The starting design is a 63-residue minibinder with β-strands and a helix, and it has no well-defined seat on its target, a bacterial thioredoxin domain-containing protein. All structures and outcomes described here are computed rather than measured, and real binding may differ.

Target sequence: MLRQIILVLVCCAAPLQAAQLTRDYQFQSLRDQKLTHLSHLEGQPTAIMFFEPECPWCIKQSVVLKKLQQDCGQPIHPVALGVNGDNLALKRALFRLNFPFEAYRAPPELLKEMGGIPATPILLLLNAKGELVKGYRGFTSEDELKAQLCPAV

Starting binder sequence: QADGERYRVEHRDGDATLTAYMDADPNGSIDWDPEKYSLRRSYRFLRRFLGTDIAAELRRRQQ

Modelled complex:
């Protein structure tokens, strides 16, 4: 049996990109239906909001995310991921959110890894490397998100 | 002003433990250090966090 493969794994010049949500999945845009990775969001923090066709609290969460974008000075990347609906239902929900940022269908593989989405909104925070650093269940206040996404200026 | 009691919940995965804070509604948050955990392990913690029902756990403890 060949054990030479282990030598590649011991290389100390390893990048810190062992697992990056922005690079691990392709996302289908709810706006133009194209598939893309989210690697273009790297370099700034990302706030991912999961929403579904019937989510009144997602409307409130969208208001908070818009305000944070204005208040942080340096941009954060709000992104919406639609679950539990077809494209038409999700596009209608997206319109009601008045969400001016990127929006996609949640990739099925991502949902499988998370065990599904039991309720919305759910927020995932990514650092500038696209790595998952925090998760929230339910509506999350502006003050809490500002502390996490808008470091002291 | 709190919306009720907040609970400290420990999630274990092998030799790793992450702490979440949750209420009975179940609003809450979980943090982790991406340099300590692979994305797969992070997803297992996230699944546990999303599946936690504080109200049901409290009812079981009253038996």
């Amino acid at each position: 049996m060949l054990r030479q493969i282990i030598l590649v794994l011991v290389c100390c010049a390893a990048p810190l990109q062992a697992a990056q949500l922005t690079r691990d999945y392709q996302f289908q845009s709810l706006r133009d239906q194209k598939l893309t990775h989210l690697s273009h969001l790297e370099g700034q923090p990302t706030a991912i909001m999961f929403f579904e066709p019937e989510c009144p609290w997602c409307i409130k969460q969208s208001v908070v995310l818009k305000k944070l974008q204005q208040d942080c000075g340096q941009p954060i990347h709000p992104v919406a991921l639609g679950v539990n609906g077809d494209n038409l239902a999700l596009k209608r929900a997206l319109f009601r959110l008045n969400f001016p940022f990127e929006a996609y269908r949640a990739p099925p593989e991502l949902l499988k890894e998370m065990g599904g989405i039991p309720a919305t909104p759910i927020l995932l925070l990514l650092n500038a490397k696209g790595e998952l650093v925090k998760g929230y269940r339910g509506f999350t206040s502006e003050d809490e998100l500002k502390a996490q996404l808008c470091p002291a200026v | 002003q709190a919306d009720g009691e907040r609970y400290r919940v420990e999630h274990r995965d092998g030799d790793a433990t992450l702490t979440a804070y949750m209420d009975a509604d179940p609003n809450g948050s979980i943090d982790w250090d991406p340099e300590k955990y692979s994305l797969r392990r992070s997803y297992r913690f996230l699944r546990r966090f999303l599946g936690t029902d504080i109200a049901a756990e409290l009812r079981r403890r009253q038996q």

Each step alters the incumbent, the best design so far, and its substitutions are carried forward only if the variant ranks better.

The first step, Ser38Phe, ranks worse than the start. It exchanges a small polar side chain in a binder loop for a large aromatic one. Neither version is placed reliably on the target, so contacts cannot explain the result, and the serine stays.

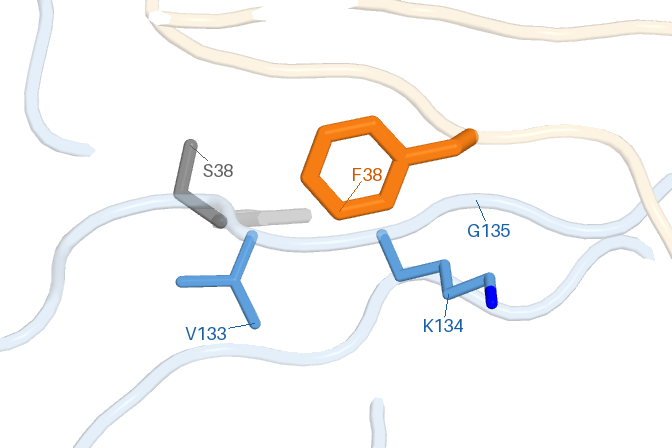
Ser38Phe near target Val133, Lys134 and Gly135, with the old binder overlaid on the new pose, the old side chain gray, the new one orange and target residues blue. The close-ups each come from a single predicted structure, whose polar contacts are dashed; the text follows the consensus of the predictions, so the two can differ.

Ile30Ala, in the binder's third strand, is also disfavored by the calculation. The binder's placement is still uncertain. Alanine offers less hydrophobic surface than isoleucine and is a poorer strand former, either of which might matter.

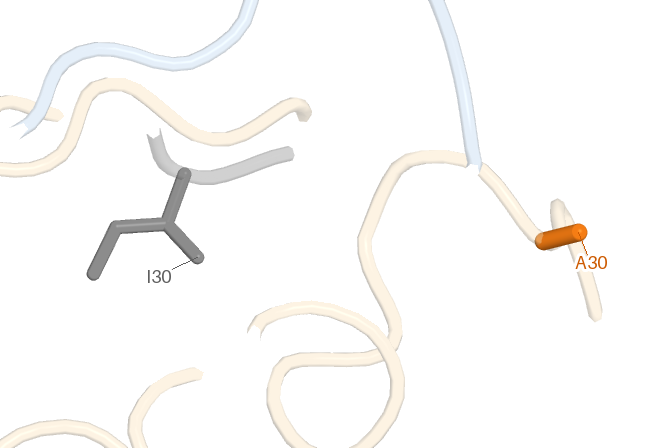
Ile30Ala, with the old binder overlaid on the new pose and no target residue near enough to draw.

Tyr43Leu is predicted to boost binding. The binder now takes up a defined position, with Leu43 of its helix resting against Leu110 and Glu113 in a target helix. A compact aliphatic side chain plausibly fits this patch more easily than a long phenol does. The variant becomes the incumbent.

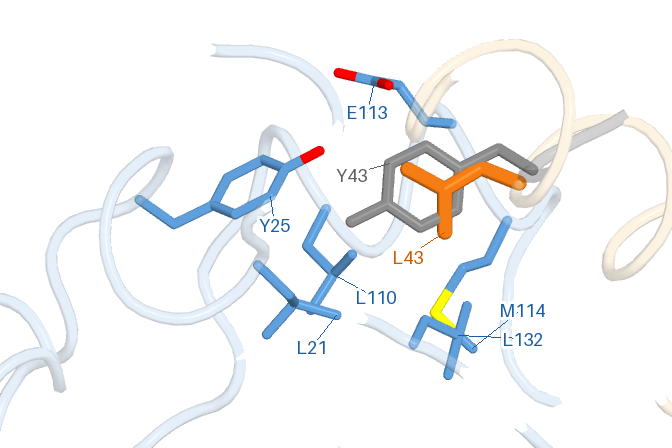
Tyr43Leu among target residues including Leu110, Glu113 and Met114.

Arg40Pro leaves the ranking about where it was and is not kept. Arg40, in the binder helix, forms a salt bridge with target Glu113. Proline makes no lasting contact, and binder Leu39 also loses touch with target Leu21. The salt bridge appears to contribute little, as is common for ion pairs that compete with water.

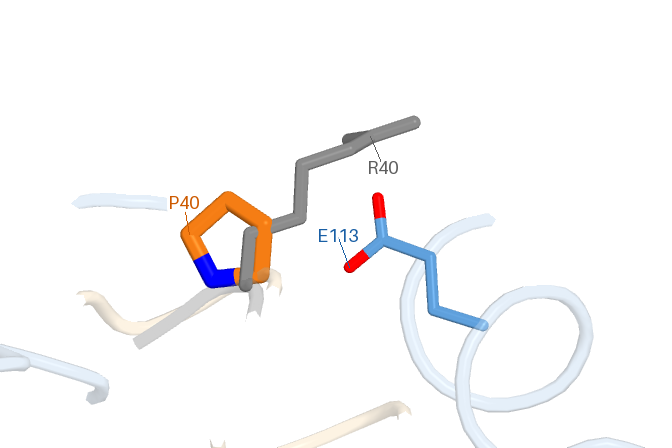
Arg40Pro beside target Glu113.

The calculation favors Trp32Leu, which joins Leu43 in the incumbent. In the loop after the third strand, tryptophan lies against target Leu132 and hydrogen-bonds to its backbone. Leucine gives up that bond but keeps the main-chain pairing with target Val133, and spreads its packing over Leu132, Val133 and Lys134. Binder Leu39 now reaches Leu132 too. The smaller residue seems to let the surfaces fit more closely, outweighing the lost bond.

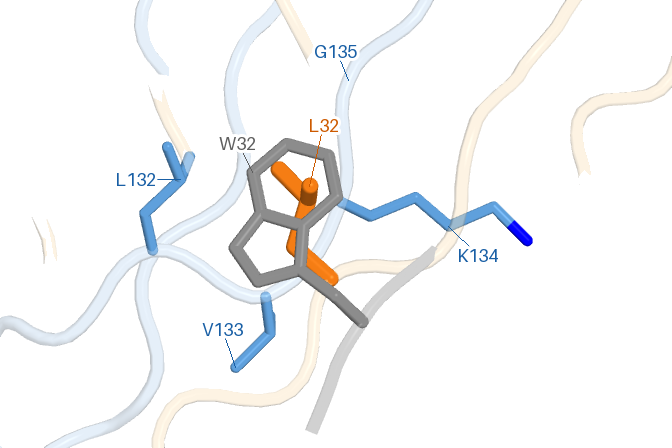
Trp32Leu along target residues Leu132 to Gly135.

With Arg40Tyr, predicted binding is essentially unchanged. In this incumbent the arginine only grazes target Glu113, whereas tyrosine packs against it. The added contact brings no evident benefit, again suggesting that position 40 is peripheral, and arginine remains.

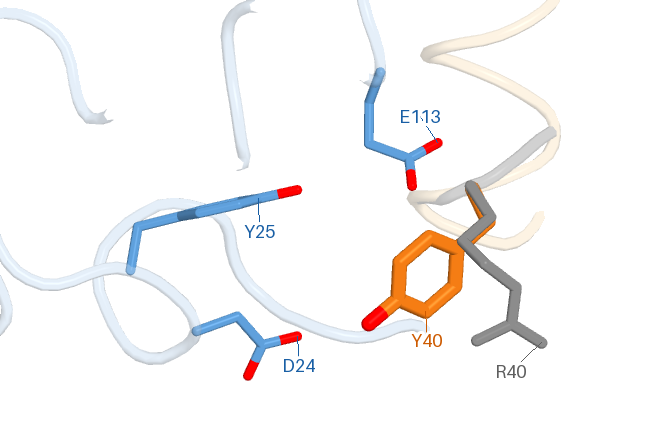
Arg40Tyr with target Asp24, Tyr25 and Glu113.

Leu46Ile ranks level with the incumbent and is set aside. From the binder helix, either isomer packs against target Met114 and Leu124. This hydrophobic patch apparently accepts a change in branching when volume is conserved.

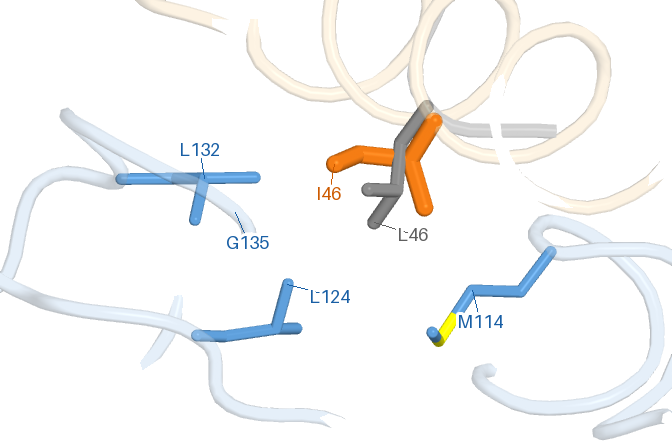
Leu46Ile facing target Met114, Leu124, Leu132 and Gly135.

Pro26Gly + Gly51His is predicted to boost binding greatly, and both substitutions enter the incumbent. Position 26, in the third strand, makes the same backbone hydrogen bond to target Arg137 before and after. The visible change lies at the end of the binder helix, where Gly51 merely brushes Arg137. His51 hydrogen-bonds to the backbone of target Met114, Gly115 and Gly116, and packs against Gly115 and Pro118. Glycines leave a loop's peptide groups accessible, which suits a flat ring able to donate and accept hydrogen bonds. The contacts thus point toward histidine, but the paired change leaves each substitution's share unresolved.

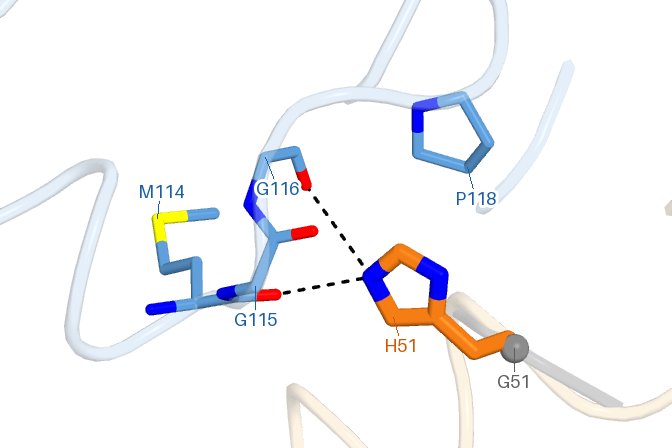
Gly51His with target Met114, Gly115, Gly116 and Pro118.

Ile30Ser + Leu46Trp ranks far worse. Ser30 preserves the main-chain hydrogen bond with target Gly135 but loses the packing that isoleucine supplies there. Trp46 keeps target Leu124, leaves Met114 and extends over Gly135, Tyr136 and Arg137. Although binder Leu50 gains contact with target Pro118, binder Phe49 loses its packing against Tyr136 and its backbone bond to Arg137, and binder Met22 also parts from Arg137. The bulky indole may displace its neighbors while serine leaves the target strand less covered; the effects cannot be separated here.

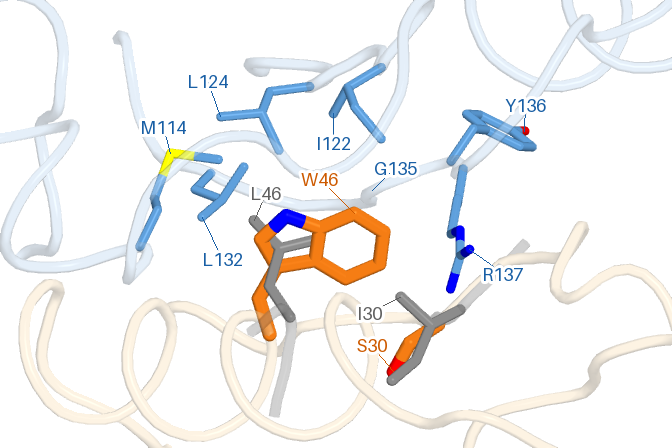
Ile30Ser + Leu46Trp with target residues including Met114, Leu124, Gly135, Tyr136 and Arg137.

Gly28Tyr is predicted to diminish binding. This third-strand position keeps its main-chain pairing with target Arg137, and the new ring packs against that residue. However, binder Met22 and Gly26 lose their contacts with Arg137, and binder Asp31 no longer packs against target Lys134. Binder Asn27 gains hydrogen bonding to target Ser141, while binder Asp23 comes close to the like charge of target Glu144. Making room for the ring probably shifts the strand, at a cost the new contacts do not repay.

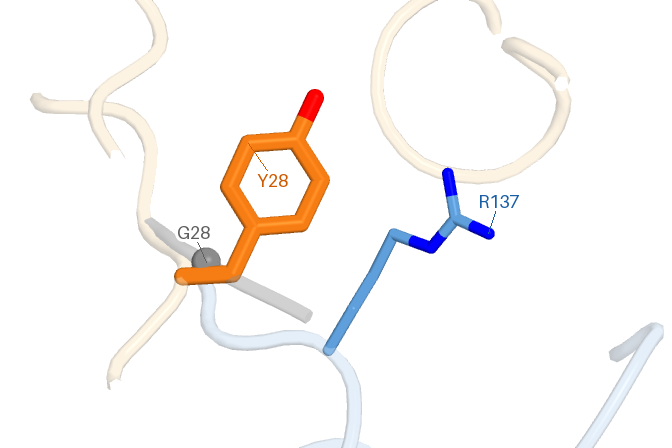
Gly28Tyr next to target Arg137.

The calculation strongly disfavors Ile30Asp + His51Asn. Asp30 retains neither the packing nor the main-chain bond with target Gly135. Asn51 only skims target Met114, Gly115 and Arg137, without histidine's hydrogen bonds or its contact with Pro118, and binder Met22 comes away from Arg137. Both changes could contribute: aspartate is charged and a poor strand former, and asparagine may lack the reach and ring surface to engage the loop.

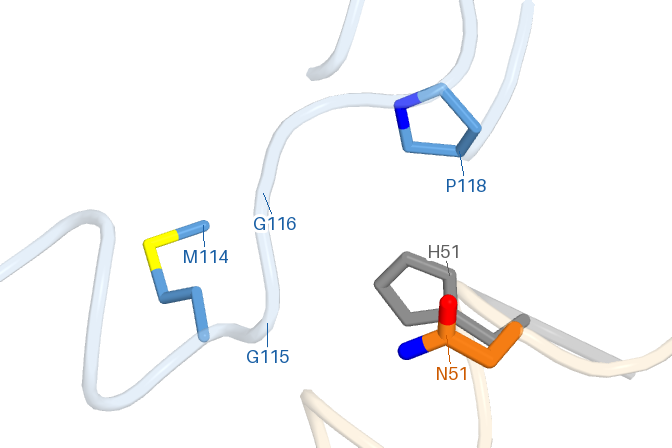
His51Asn beside target Met114, Gly115, Gly116 and Pro118.

Leu43Tyr + His51Phe ranks worse than the incumbent. The restored tyrosine keeps the contacts with target Leu110 and Glu113, adds Leu132 and hydrogen-bonds to Tyr25, so it can be accommodated. Phe51 lies against target Gly115, Gly116 and Pro118, but its ring cannot make histidine's hydrogen bonds. Elsewhere, binder Arg47 bonds to the backbone of Glu113 and binder Leu50 meets Pro118. The lost polar bonds may outweigh these gains, though tyrosine, already the poorer residue at 43 when compared alone, may share the responsibility.

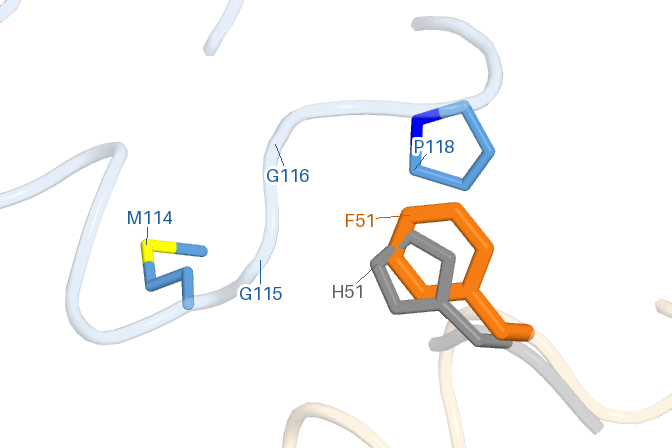
His51Phe against target Met114, Gly115, Gly116 and Pro118.

Thr52His makes no appreciable difference to the ranking, and threonine is retained. This binder loop residue hydrogen-bonds to target Arg137 through its backbone in both versions, which likely explains why the side chain matters little.

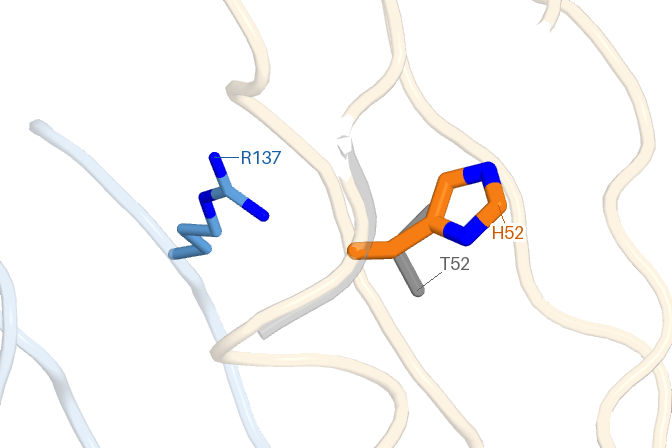
Thr52His near target Arg137.

Ile30Met is neither favored nor disfavored, so isoleucine stays. Methionine maintains the main-chain bond with target Gly135 but not the packing against it. That packing therefore seems dispensable by itself. Taken with the alanine, serine and aspartate variants, the result suggests that a sizable nonpolar residue comfortable in a strand is what counts.

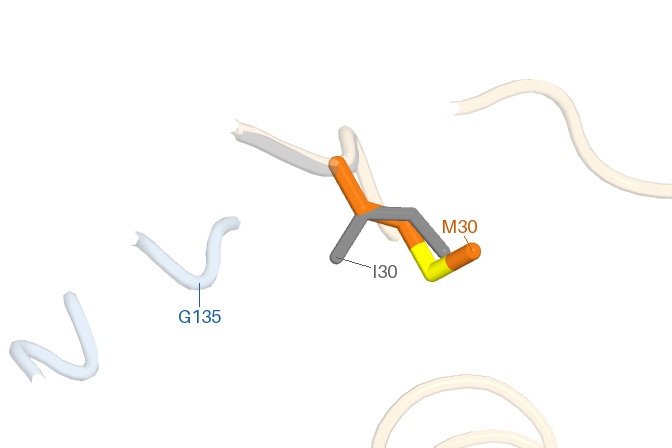
Ile30Met opposite target Gly135.

Asn27Glu + Leu32Phe ranks about the same as the incumbent and is not carried forward. Asn27 has only glancing contact with target Arg137 and Gly138, while Glu27 packs against Gly138. Phe32 preserves leucine's interactions with target Leu132 and Val133 and adds Lys134, which leucine no longer packs against in this incumbent. Binder Leu50 gains target Met114 as binder Leu39 loses Leu132, so gains and losses may cancel.

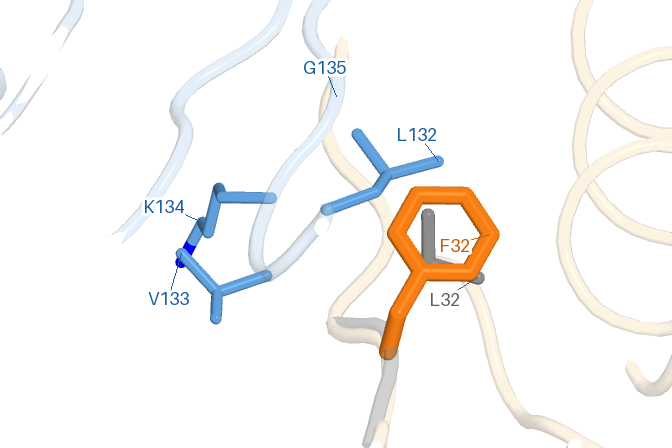
Leu32Phe along target residues Leu132 to Gly135.

Predicted binding holds steady with Asn27Val, and the incumbent stands. Like asparagine, valine lies at the fringe of target Arg137 and Gly138, and it also brushes Phe139. Binder Met22 loses its packing with Arg137 and binder Leu50 its backbone bond to that residue, without evident penalty, suggesting that neither contact is essential.

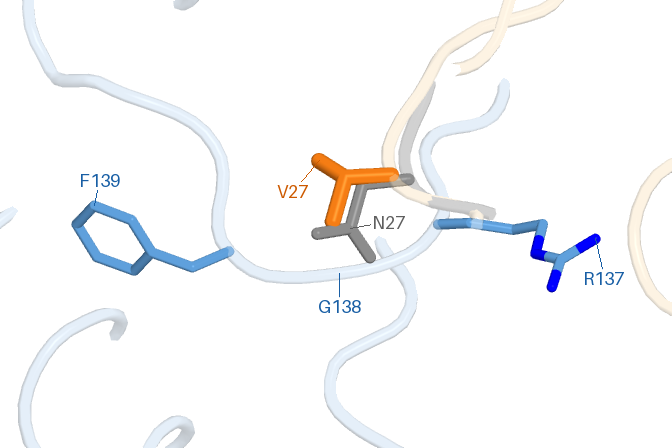
Asn27Val near target Arg137, Gly138 and Phe139.

The best design overall carries Pro26Gly + Trp32Leu + Tyr43Leu + Gly51His. It ranks far better than the start, and its interface is predicted with confidence.

Final binder sequence: QADGERYRVEHRDGDATLTAYMDADGNGSIDLDPEKYSLRRSLRFLRRFLHTDIAAELRRRQQ

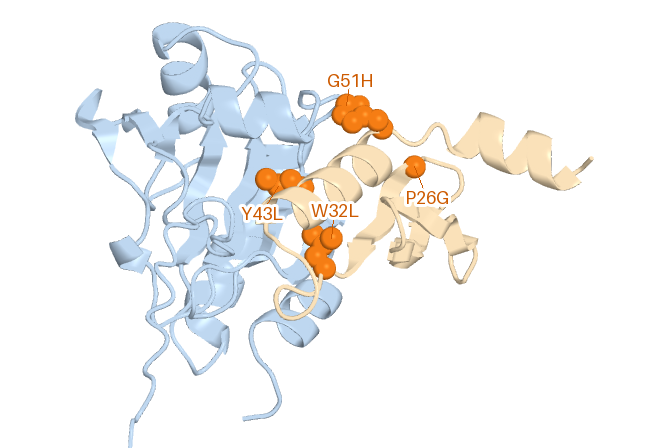
The final complex, with the target pale blue, the binder pale orange and the side chains that differ from the start as orange spheres.

Against this target, the predictions favor a binder that pairs a strand with the target strand from Val133 to Arg137 and lays a helix over the adjoining hydrophobic surface. The main chain of binder positions 28, 30 and 32 supplies the pairing, supported by a salt bridge from binder Asp31 to target Lys134. Glycine is preferred to tyrosine at 28, isoleucine or methionine serves at 30, and leucine is preferred to tryptophan at 32, where phenylalanine appears tolerable.

On the binder helix, the calculation favors medium-sized aliphatic side chains: leucine at 43 against target Leu110 and Glu113, and leucine or isoleucine at 46 against Met114 and Leu124. Binder Leu39 and Arg47 extend the packing, while the backbones of positions 49, 50 and 52 hold target Arg137. Histidine at 51, favored together with glycine at 26, offers a polar ring to the target's glycine-containing loop. Binder positions 27, 40 and 52 tolerate the substitutions tried without gain. The changes to avoid, some judged only in pairs, are bulky aromatics at 28, 43 and 46, small or charged residues at 30, and side chains at 51 that cannot hydrogen-bond to the loop's backbone.